# Reviewing a minibinder against a peptidase M13 N-terminal domain

The surface covered by this binder was largely helical, with aromatic and aliphatic side chains bordered by polar loops and charged residues. It belonged to a peptidase M13 N-terminal domain-containing protein from Strongyloidea, and the sequence shown may be just one domain. The binder had 85 residues and three helices. Every structure and binding outcome described here was computed rather than measured.

Target sequence: MGIARRDYGADSFFQIYIYADAKNTTRNTLFVDQASLSLGRGARDYYLNVSMFTNHMNAYKKYFLEVVKILVEDAKIARSVDSIETSIDAVIVFEKKLAKIIVPEDERRNSTRLYNKKVIADLYHFMDDIDWIAYFRLIAPSEMVDMFDNGTEIIVAEIDFLQKVMLL

Starting binder: HRFSEFDFQVLRIAAEVSPFFQRRIAKAGARGDPRKAEFLYQASKLLRRVLLLLLLPGGDEDERVREARKVFRRFQEFIERFLRR

Structure prediction before any mutation:
């Protein structure tokens, strides 16, 4: 991931970002890519080998709980500690499911899986639960909203992941 | 597995986080402040997980969306104050 890449909009189910087209580096293109884990790609094993990394996960849970308590109190939202802890466990269960289907970074050197030139219409065939035109128009700068239609070219990475995440 | 209004609201909130942080991270980078840019990146990741947490538990969906948006608004105010230092 280079300095020019902007993946600051990472989503819980998948990422959308604008980055240079690997086969035409003079143009930027929309990418649809696999999700990222909260603890980072290097921490995939923390989620999968719980017996070995129990202390790391417990520290993460404790940190997450403290942060949530502070933010909830600041926003004057009535949530019990028990409810927050239950929700934290649910988030971690979700991320464990993601970790099982995420392609590890050291296996992402195969450009074939990382470069699937498609159009937005193609997303409706294998990720059909989302109104993609509405979603892209929601995240785009206002002056670019009219550029998005079913014929707009995109690059899709890790199609197998994207199909699996829609089943979670 | 049909896309529900709630699922759309989850994605919509996540998509609103991105432009807010992307603009501010770019500004910090342009001013040569990589520590501020890294802080903003980590803050955006943390916020997304907090918002996911607020949206996932059972209960009234509309209330969960309202709560998530309130936390997001408060967090934006905090980030804006931090950036003025």
């Amino acid at each position: 991931m280079g300095i020019a890449r902007r993946d600051y909009g990472a989503d819980s189910f998948f990422q959308i970002y604008i980055y240079a087209d690997a086969k035409n580096t003079t143009r930027n293109t929309l990418f649809v890519d696999q999700a990222s884990l909260s603890l980072g790609r290097g921490a995939r094993d923390y989620y999968l080998n719980v017996s070995m990394f129990t202390n790391h996960m417990n520290a993460y849970k404790k940190y997450f709980l403290e942060v949530v308590k502070i933010l909830v109190e600041d926003a004057k939202i009535a949530r019990s500690v028990d409810s927050i802890e239950t929700s934290i466990d649910a988030v971690i269960v979700f991320e464990k499911k993601l970790a099982k289907i995420i392609v590890p970074e050291d296996e992402r050197r195969n450009s074939t899986r990382l470069y699937n030139k498609k159009v937005i219409a193609d997303l409706y065939h294998f990720m059909d639960d989302i109104d993609w035109i509405a979603y892209f128009r929601l995240i785009a700068p206002s002056e670019m909203v009219d550029m998005f239609d079913n014929g707009t070219e995109i690059i899709v990475a890790e199609i197998d992941f994207l199909q699996k995440v829609m089943l979670l | 597995h049909r896309f529900s209004e709630f699922d759309f609201q989850v994605l919509r909130i996540a998509a609103e986080v991105s432009p807010f942080f992307q603009r501010r991270i770019a500004k910090a980078g342009a001013r040569g402040d990589p520590r501020k840019a890294e802080f903003l990146y980590q803050a955006s990741k943390l916020l997304r997980r907090v918002l996911l947490l607020l949206l996932l538990p059972g209960g009234d969906e509309d209330e969960r969306v309202r709560e998530a948006r309130k936390v997001f608004r408060r967090f934006q105010e905090f980030i804006e104050r931090f950036l003025r230092r």

All edits were to the binder. Each mutant was built on, and compared with, the best design up to that point, called the current lead.

## 1. K45N/L54F

Both edits lay in helix 2. K45 had only grazed target L37, S38 and G40, while L54 had made a backbone hydrogen bond to target R79.

K45N/L54F was expected to strengthen the complex and became the current lead. The binder shifted, N45 hydrogen-bonded to target S36, and F54 rested against target V68, V72, I77 and R79. A short amide plausibly suited the polar loop and a phenyl ring the hydrophobic patch, though either could have supplied the gain.

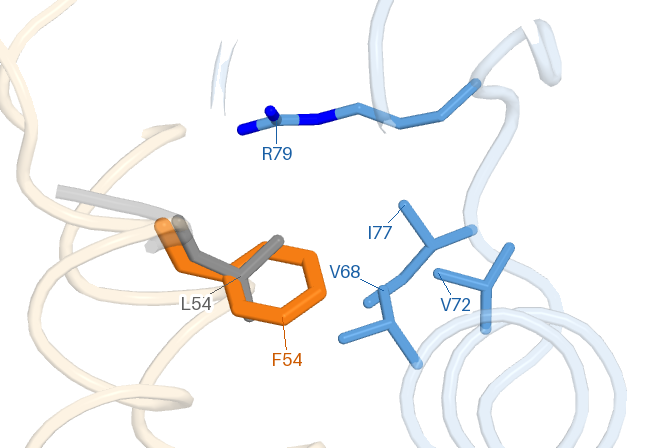
Binder edit L54F beside target V68, V72, I77 and R79, with the old side chain gray, the new one orange and target residues blue. Throughout, dashed lines are the polar contacts of just the one model drawn; the discussion ignores those that don't recur across predictions.

## 2. Y41S/L46M

In helix 2, Y41 had leaned on and hydrogen-bonded to target R41, and L46 had touched target Y63 and V67.

This mutant was predicted to bind less tightly than the current lead. S41 kept no lasting contact, and M46 met target Y60, Y63 and F64 but left V67. Serine was probably too short to replace a ring lying against arginine, although methionine may have shared the cost.

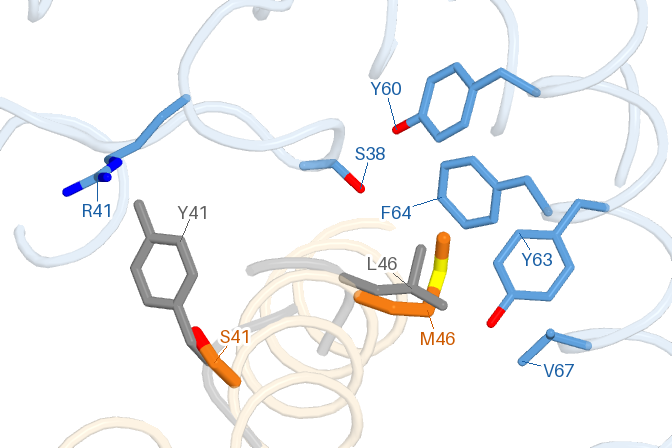
Binder edits L46M and Y41S with target S38, R41, Y60, Y63, F64 and V67.

## 3. F54D/L56Y/R74K

F54 had covered the patch around target V68 and V72. L56, in the following loop, had touched target Y8 and S87, and R74 in helix 3 had lain against target D74 and A75.

With these edits, the complex was predicted to be far less stable, and the binder could not be placed reliably. Putting a carboxylate on a hydrophobic patch was a plausible cause, as was extra bulk at position 56, but no dependable contacts were available to check.

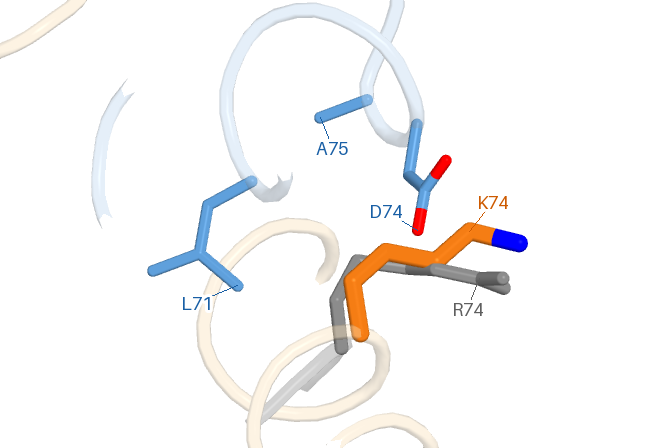
Binder edit R74K with target L71, D74 and A75.

## 4. D7N/R74Q

Binder D7 in helix 1 had touched target R6, and R74 had met target D74 and A75.

The change hurt predicted binding. Q74 kept the same neighbors, but N7 touched target F13 instead, the binder moved, and N45 lost its hydrogen bond to target S36. Each edit removed a charge near an opposite one, though the rearrangement may have mattered more.

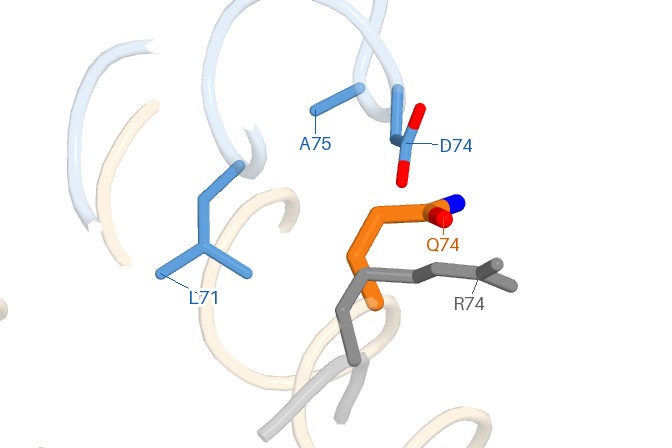
Binder edit R74Q with target L71, D74 and A75.

## 5. L11R/N45T

L11 in helix 1 had rested on target Y135, and N45 had bonded to target S36 and touched S38.

The modelled mutant probably bound about as tightly as the current lead, and was not kept. R11 still met target Y135, while T45 preserved the S36 bond and added contact with target L37. Arginine's aliphatic stem and threonine's hydroxyl apparently filled the old roles.

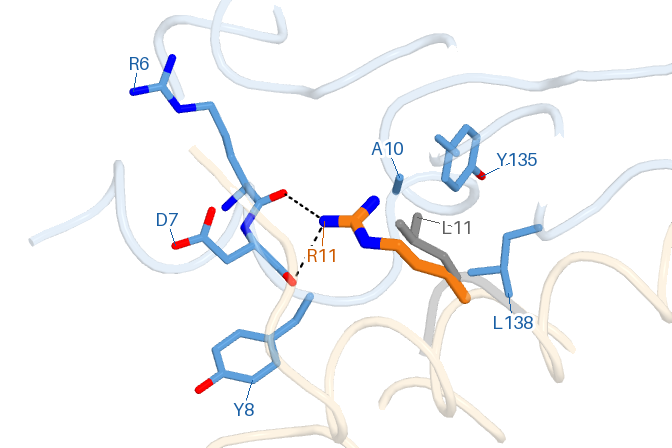
Binder edit L11R with target R6, D7, Y8, A10, Y135 and L138.

## 6. R49H/L52W/L53Y

These edits lay along helix 2. R49 had hydrogen-bonded to the backbone of target S36, formed a salt bridge with E95 and touched F64 and V91. L52 had met target Y8, V91 and F94, and L53 target F64, S87 and I88.

The combination was expected to weaken the complex greatly, and no trustworthy binding position emerged. Larger rings may have overcrowded the sites that held leucines, and histidine lacked arginine's reach and dependable charge.

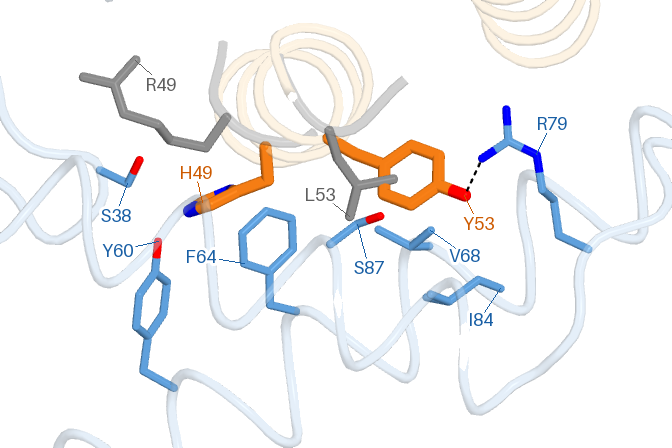
Binder edits R49H and L53Y with target S38, Y60, F64, V68, R79, I84 and S87.

## 7. L46F/R49L/R74A

L46 had touched target Y63 and V67, R49 had linked target S36 and E95, and R74 had lain on target D74 and A75.

The resulting complex was computed to be looser than the current lead's. F46 spread across target Y60, Y63, F64 and V67, but A74 hardly reached the target. L49 touched target E95 without a salt bridge, and neither it nor N45 bonded to S36. The polar losses may have outweighed the broader aromatic contact.

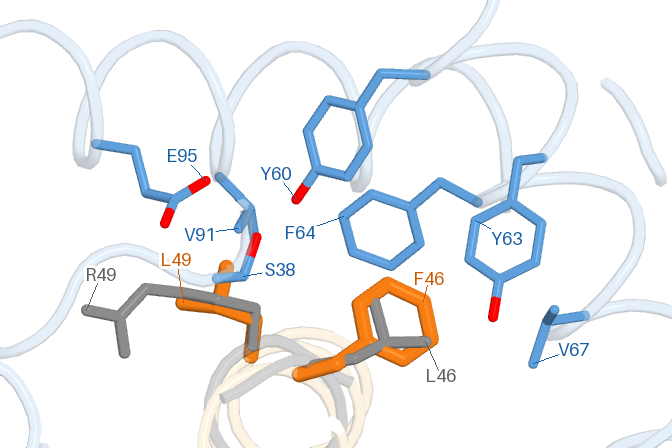
Binder edits R49L and L46F with target S38, Y60, Y63, F64, V67, V91 and E95.

## 8. L11A/L46F

Binder L11 had rested on target Y135, and L46 on target Y63 and V67.

Given these edits, the complex was predicted to be more stable, and the mutant became the current lead. F46 again covered target Y60, Y63, F64 and V67, this time with R49 and R74 in place. A11 touched target L138, and binder E38 gained a salt bridge to target R41. A ring fitting into the aromatic cluster was a likely explanation, although alanine's share was not separated.

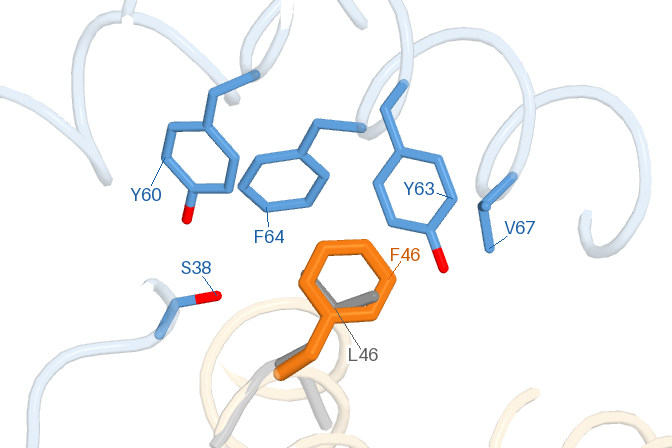
Binder edit L46F with target S38, Y60, Y63, F64 and V67.

## 9. S18R/L53V/F78R

S18 in helix 1 and F78 in helix 3 had made no lasting target contact. L53 had sat against target F64, V68, S87 and I88.

The change helped predicted binding, and all its edits passed into the current lead. R78 formed a salt bridge with target D74, V53 kept the leucine's neighbors except V68, and R18 brushed target I16 and I139. The new charge pair or a better fit of the smaller valine may have helped, even though salt bridges to target R41 and R79 disappeared.

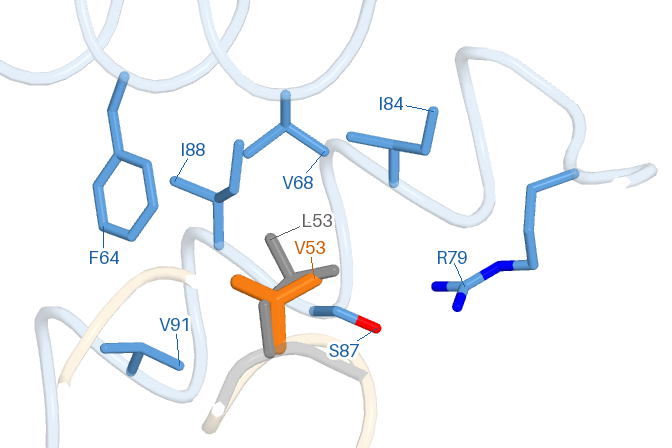
Binder edit L53V with target F64, V68, R79, I84, S87, I88 and V91.

## 10. V10L/L56W

V10 in helix 1 had skimmed target G9 and D11, and L56 had touched target Y8 and S87.

By prediction, this pair left the binder holding far less tightly. L10 met target S12, W56 lay against target A90 and F94, and the binder shifted, pulling A14 and A15 off target D11 and I139. The bulky indole may have displaced the binder, though the larger residue at position 10 could also have done so.

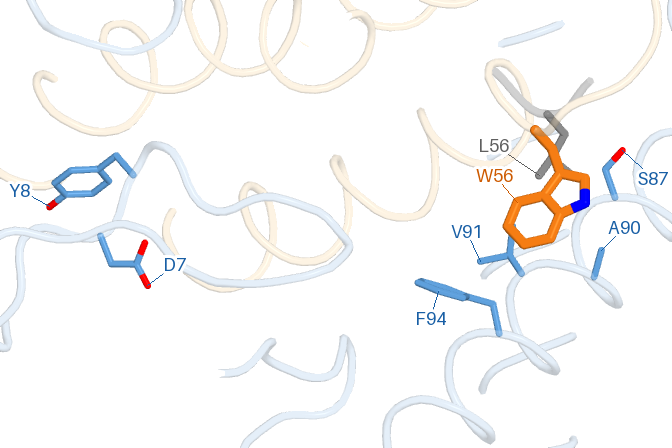
Binder edit L56W with target D7, Y8, S87, A90, V91 and F94.

## 11. Y41V/L56V

Binder Y41 had leaned on target R41, and L56 on target Y8 and S87.

Y41V/L56V was expected to weaken the complex. V41 had no persistent partner, and V56 kept target Y8 but lost S87. Valine seemed too short at one or both sites, echoing the contact lost with serine at position 41.

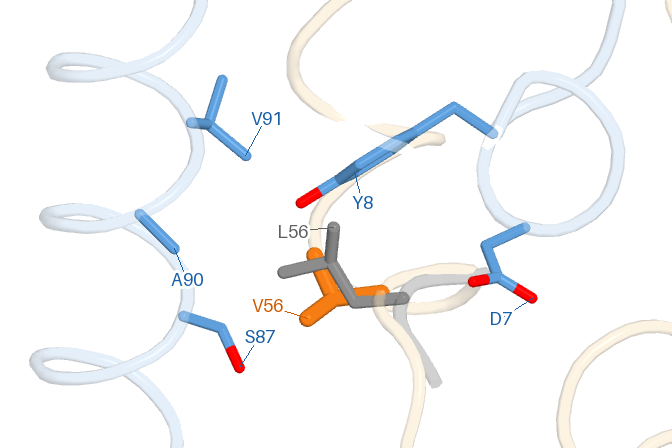
Binder edit L56V with target D7, Y8, S87, A90 and V91.

## 12. R18Y/R49A

R18 had brushed target I16 and I139. R49 had bonded to target S36 and E95 while lying across F64 and V91.

The mutant was predicted to bind less tightly than the current lead. Y18 touched target Y17, and A49 retained only target F64. Losing arginine's polar bonds could have contributed, but the effect of tyrosine at position 18 could not be separated from it.

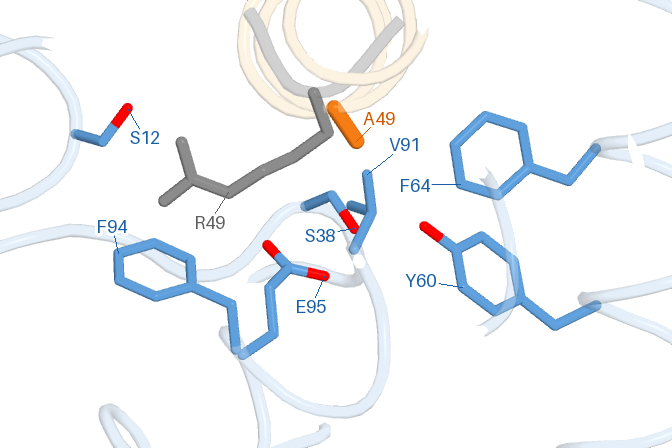
Binder edit R49A with target S12, S38, Y60, F64, V91, F94 and E95.

## 13. F3M/Q42R/R49A

F3, in the N-terminal loop, had touched target Y135, and Q42 in helix 2 had lacked a steady partner. R49 had linked target S36 and E95.

With these edits, the complex was predicted to be about as stable as before, so the current lead stayed. M3 met target A134 and Y135, R42 found no lasting contact, and A49 again touched only target F64. Binder R48 picked up a hydrogen bond to target S36, perhaps compensating. R49 thus appeared dispensable in at least one setting.

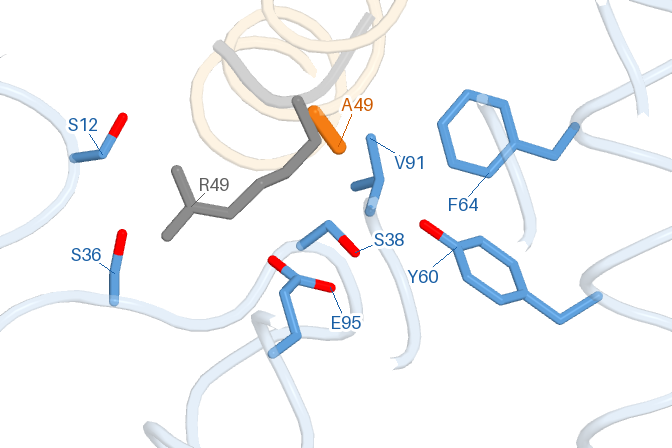
Binder edit R49A with target S12, S36, S38, Y60, F64, V91 and E95.

## 14. R49L/R74A

R49 had joined target S36 and E95, and R74 had covered target D74 and A75.

The change reduced predicted affinity. L49 touched target S38, F64, V91 and E95 without polar bonds, while A74 only skimmed the surface. As in mutant 7, N45 also lost its bond to target S36. Hydrophobic contact at position 49 seemed a poor substitute when nothing else secured that loop.

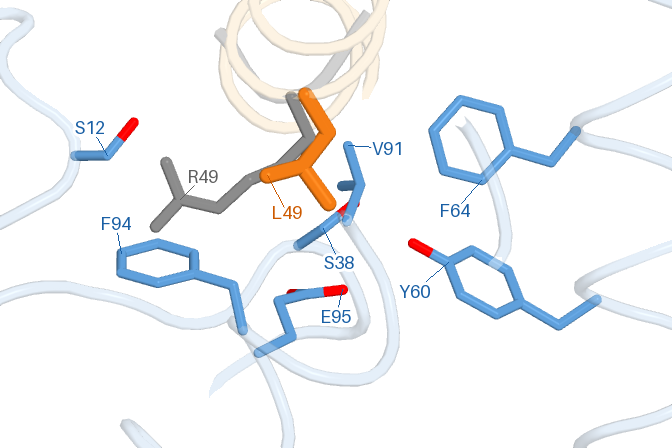
Binder edit R49L with target S12, S38, Y60, F64, V91, F94 and E95.

## 15. L52N/R74A

L52 had rested among target Y8, V91 and F94, and R74 against target D74 and A75.

In the models, this mutant probably bound about as tightly as the current lead, and it was not adopted. N52 kept target Y8 and V91, lost F94 and hydrogen-bonded to S12, which may have offset the lost packing. A74 again made little contact, suggesting that R49L was the costlier edit in mutant 14.

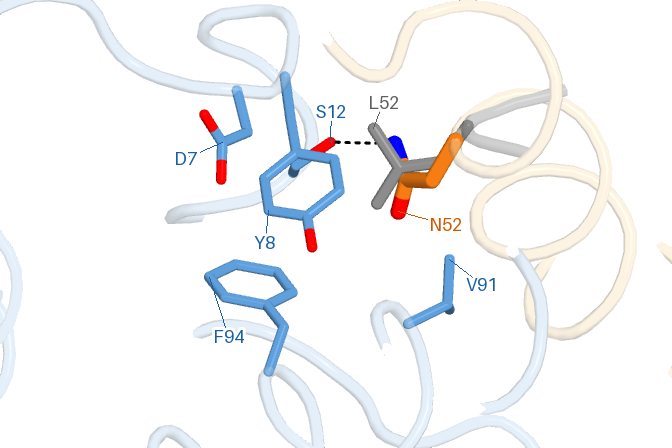
Binder edit L52N with target D7, Y8, S12, V91 and F94.

## The best design

Mutant 9 was best overall, carrying L11A/S18R/K45N/L46F/L53V/L54F/F78R. It was predicted to bind far better than the starting design, with a confidently modelled interface.

Final binder: HRFSEFDFQVARIAAEVRPFFQRRIAKAGARGDPRKAEFLYQASNFLRRVLLVFLLPGGDEDERVREARKVFRRFQERIERFLRR

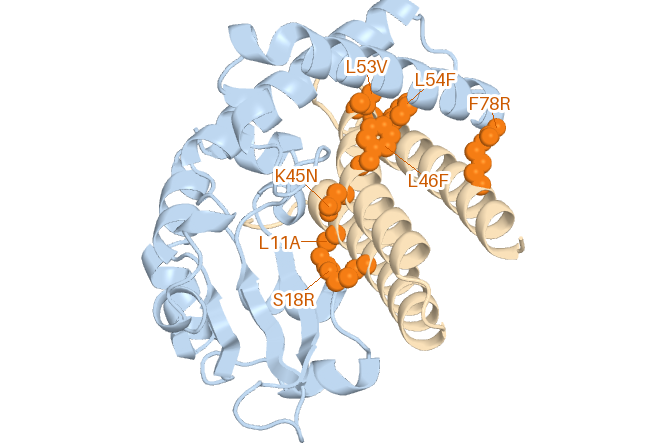
The whole final complex, with the target pale blue, the binder pale orange and side chains that differ from the start as orange spheres.

## What this target wants

No edit was tested alone, so these preferences were inferred from combinations. The predictions favored a hydrophobic interface carried by binder helix 2: phenylalanine at 46 against target Y60, Y63, F64 and V67, phenylalanine at 54 over target V68 and V72, and compact valine at 53 against target F64, S87 and I88. Leucine at 56 and tyrosine at 41 were worth keeping, since every mutant replacing either fared worse.

Around that core, the predictions favored asparagine or threonine at binder position 45 to bond with target S36, arginine at 49 to reach target S36 and E95, and arginine at 78 to pair with target D74. Positions 11 and 74 appeared more forgiving, and 52 tolerated a small amide. The combinations to avoid put large rings at 52, 53 or 56, placed an acid at 54, or left target S36 without a hydrogen-bond partner.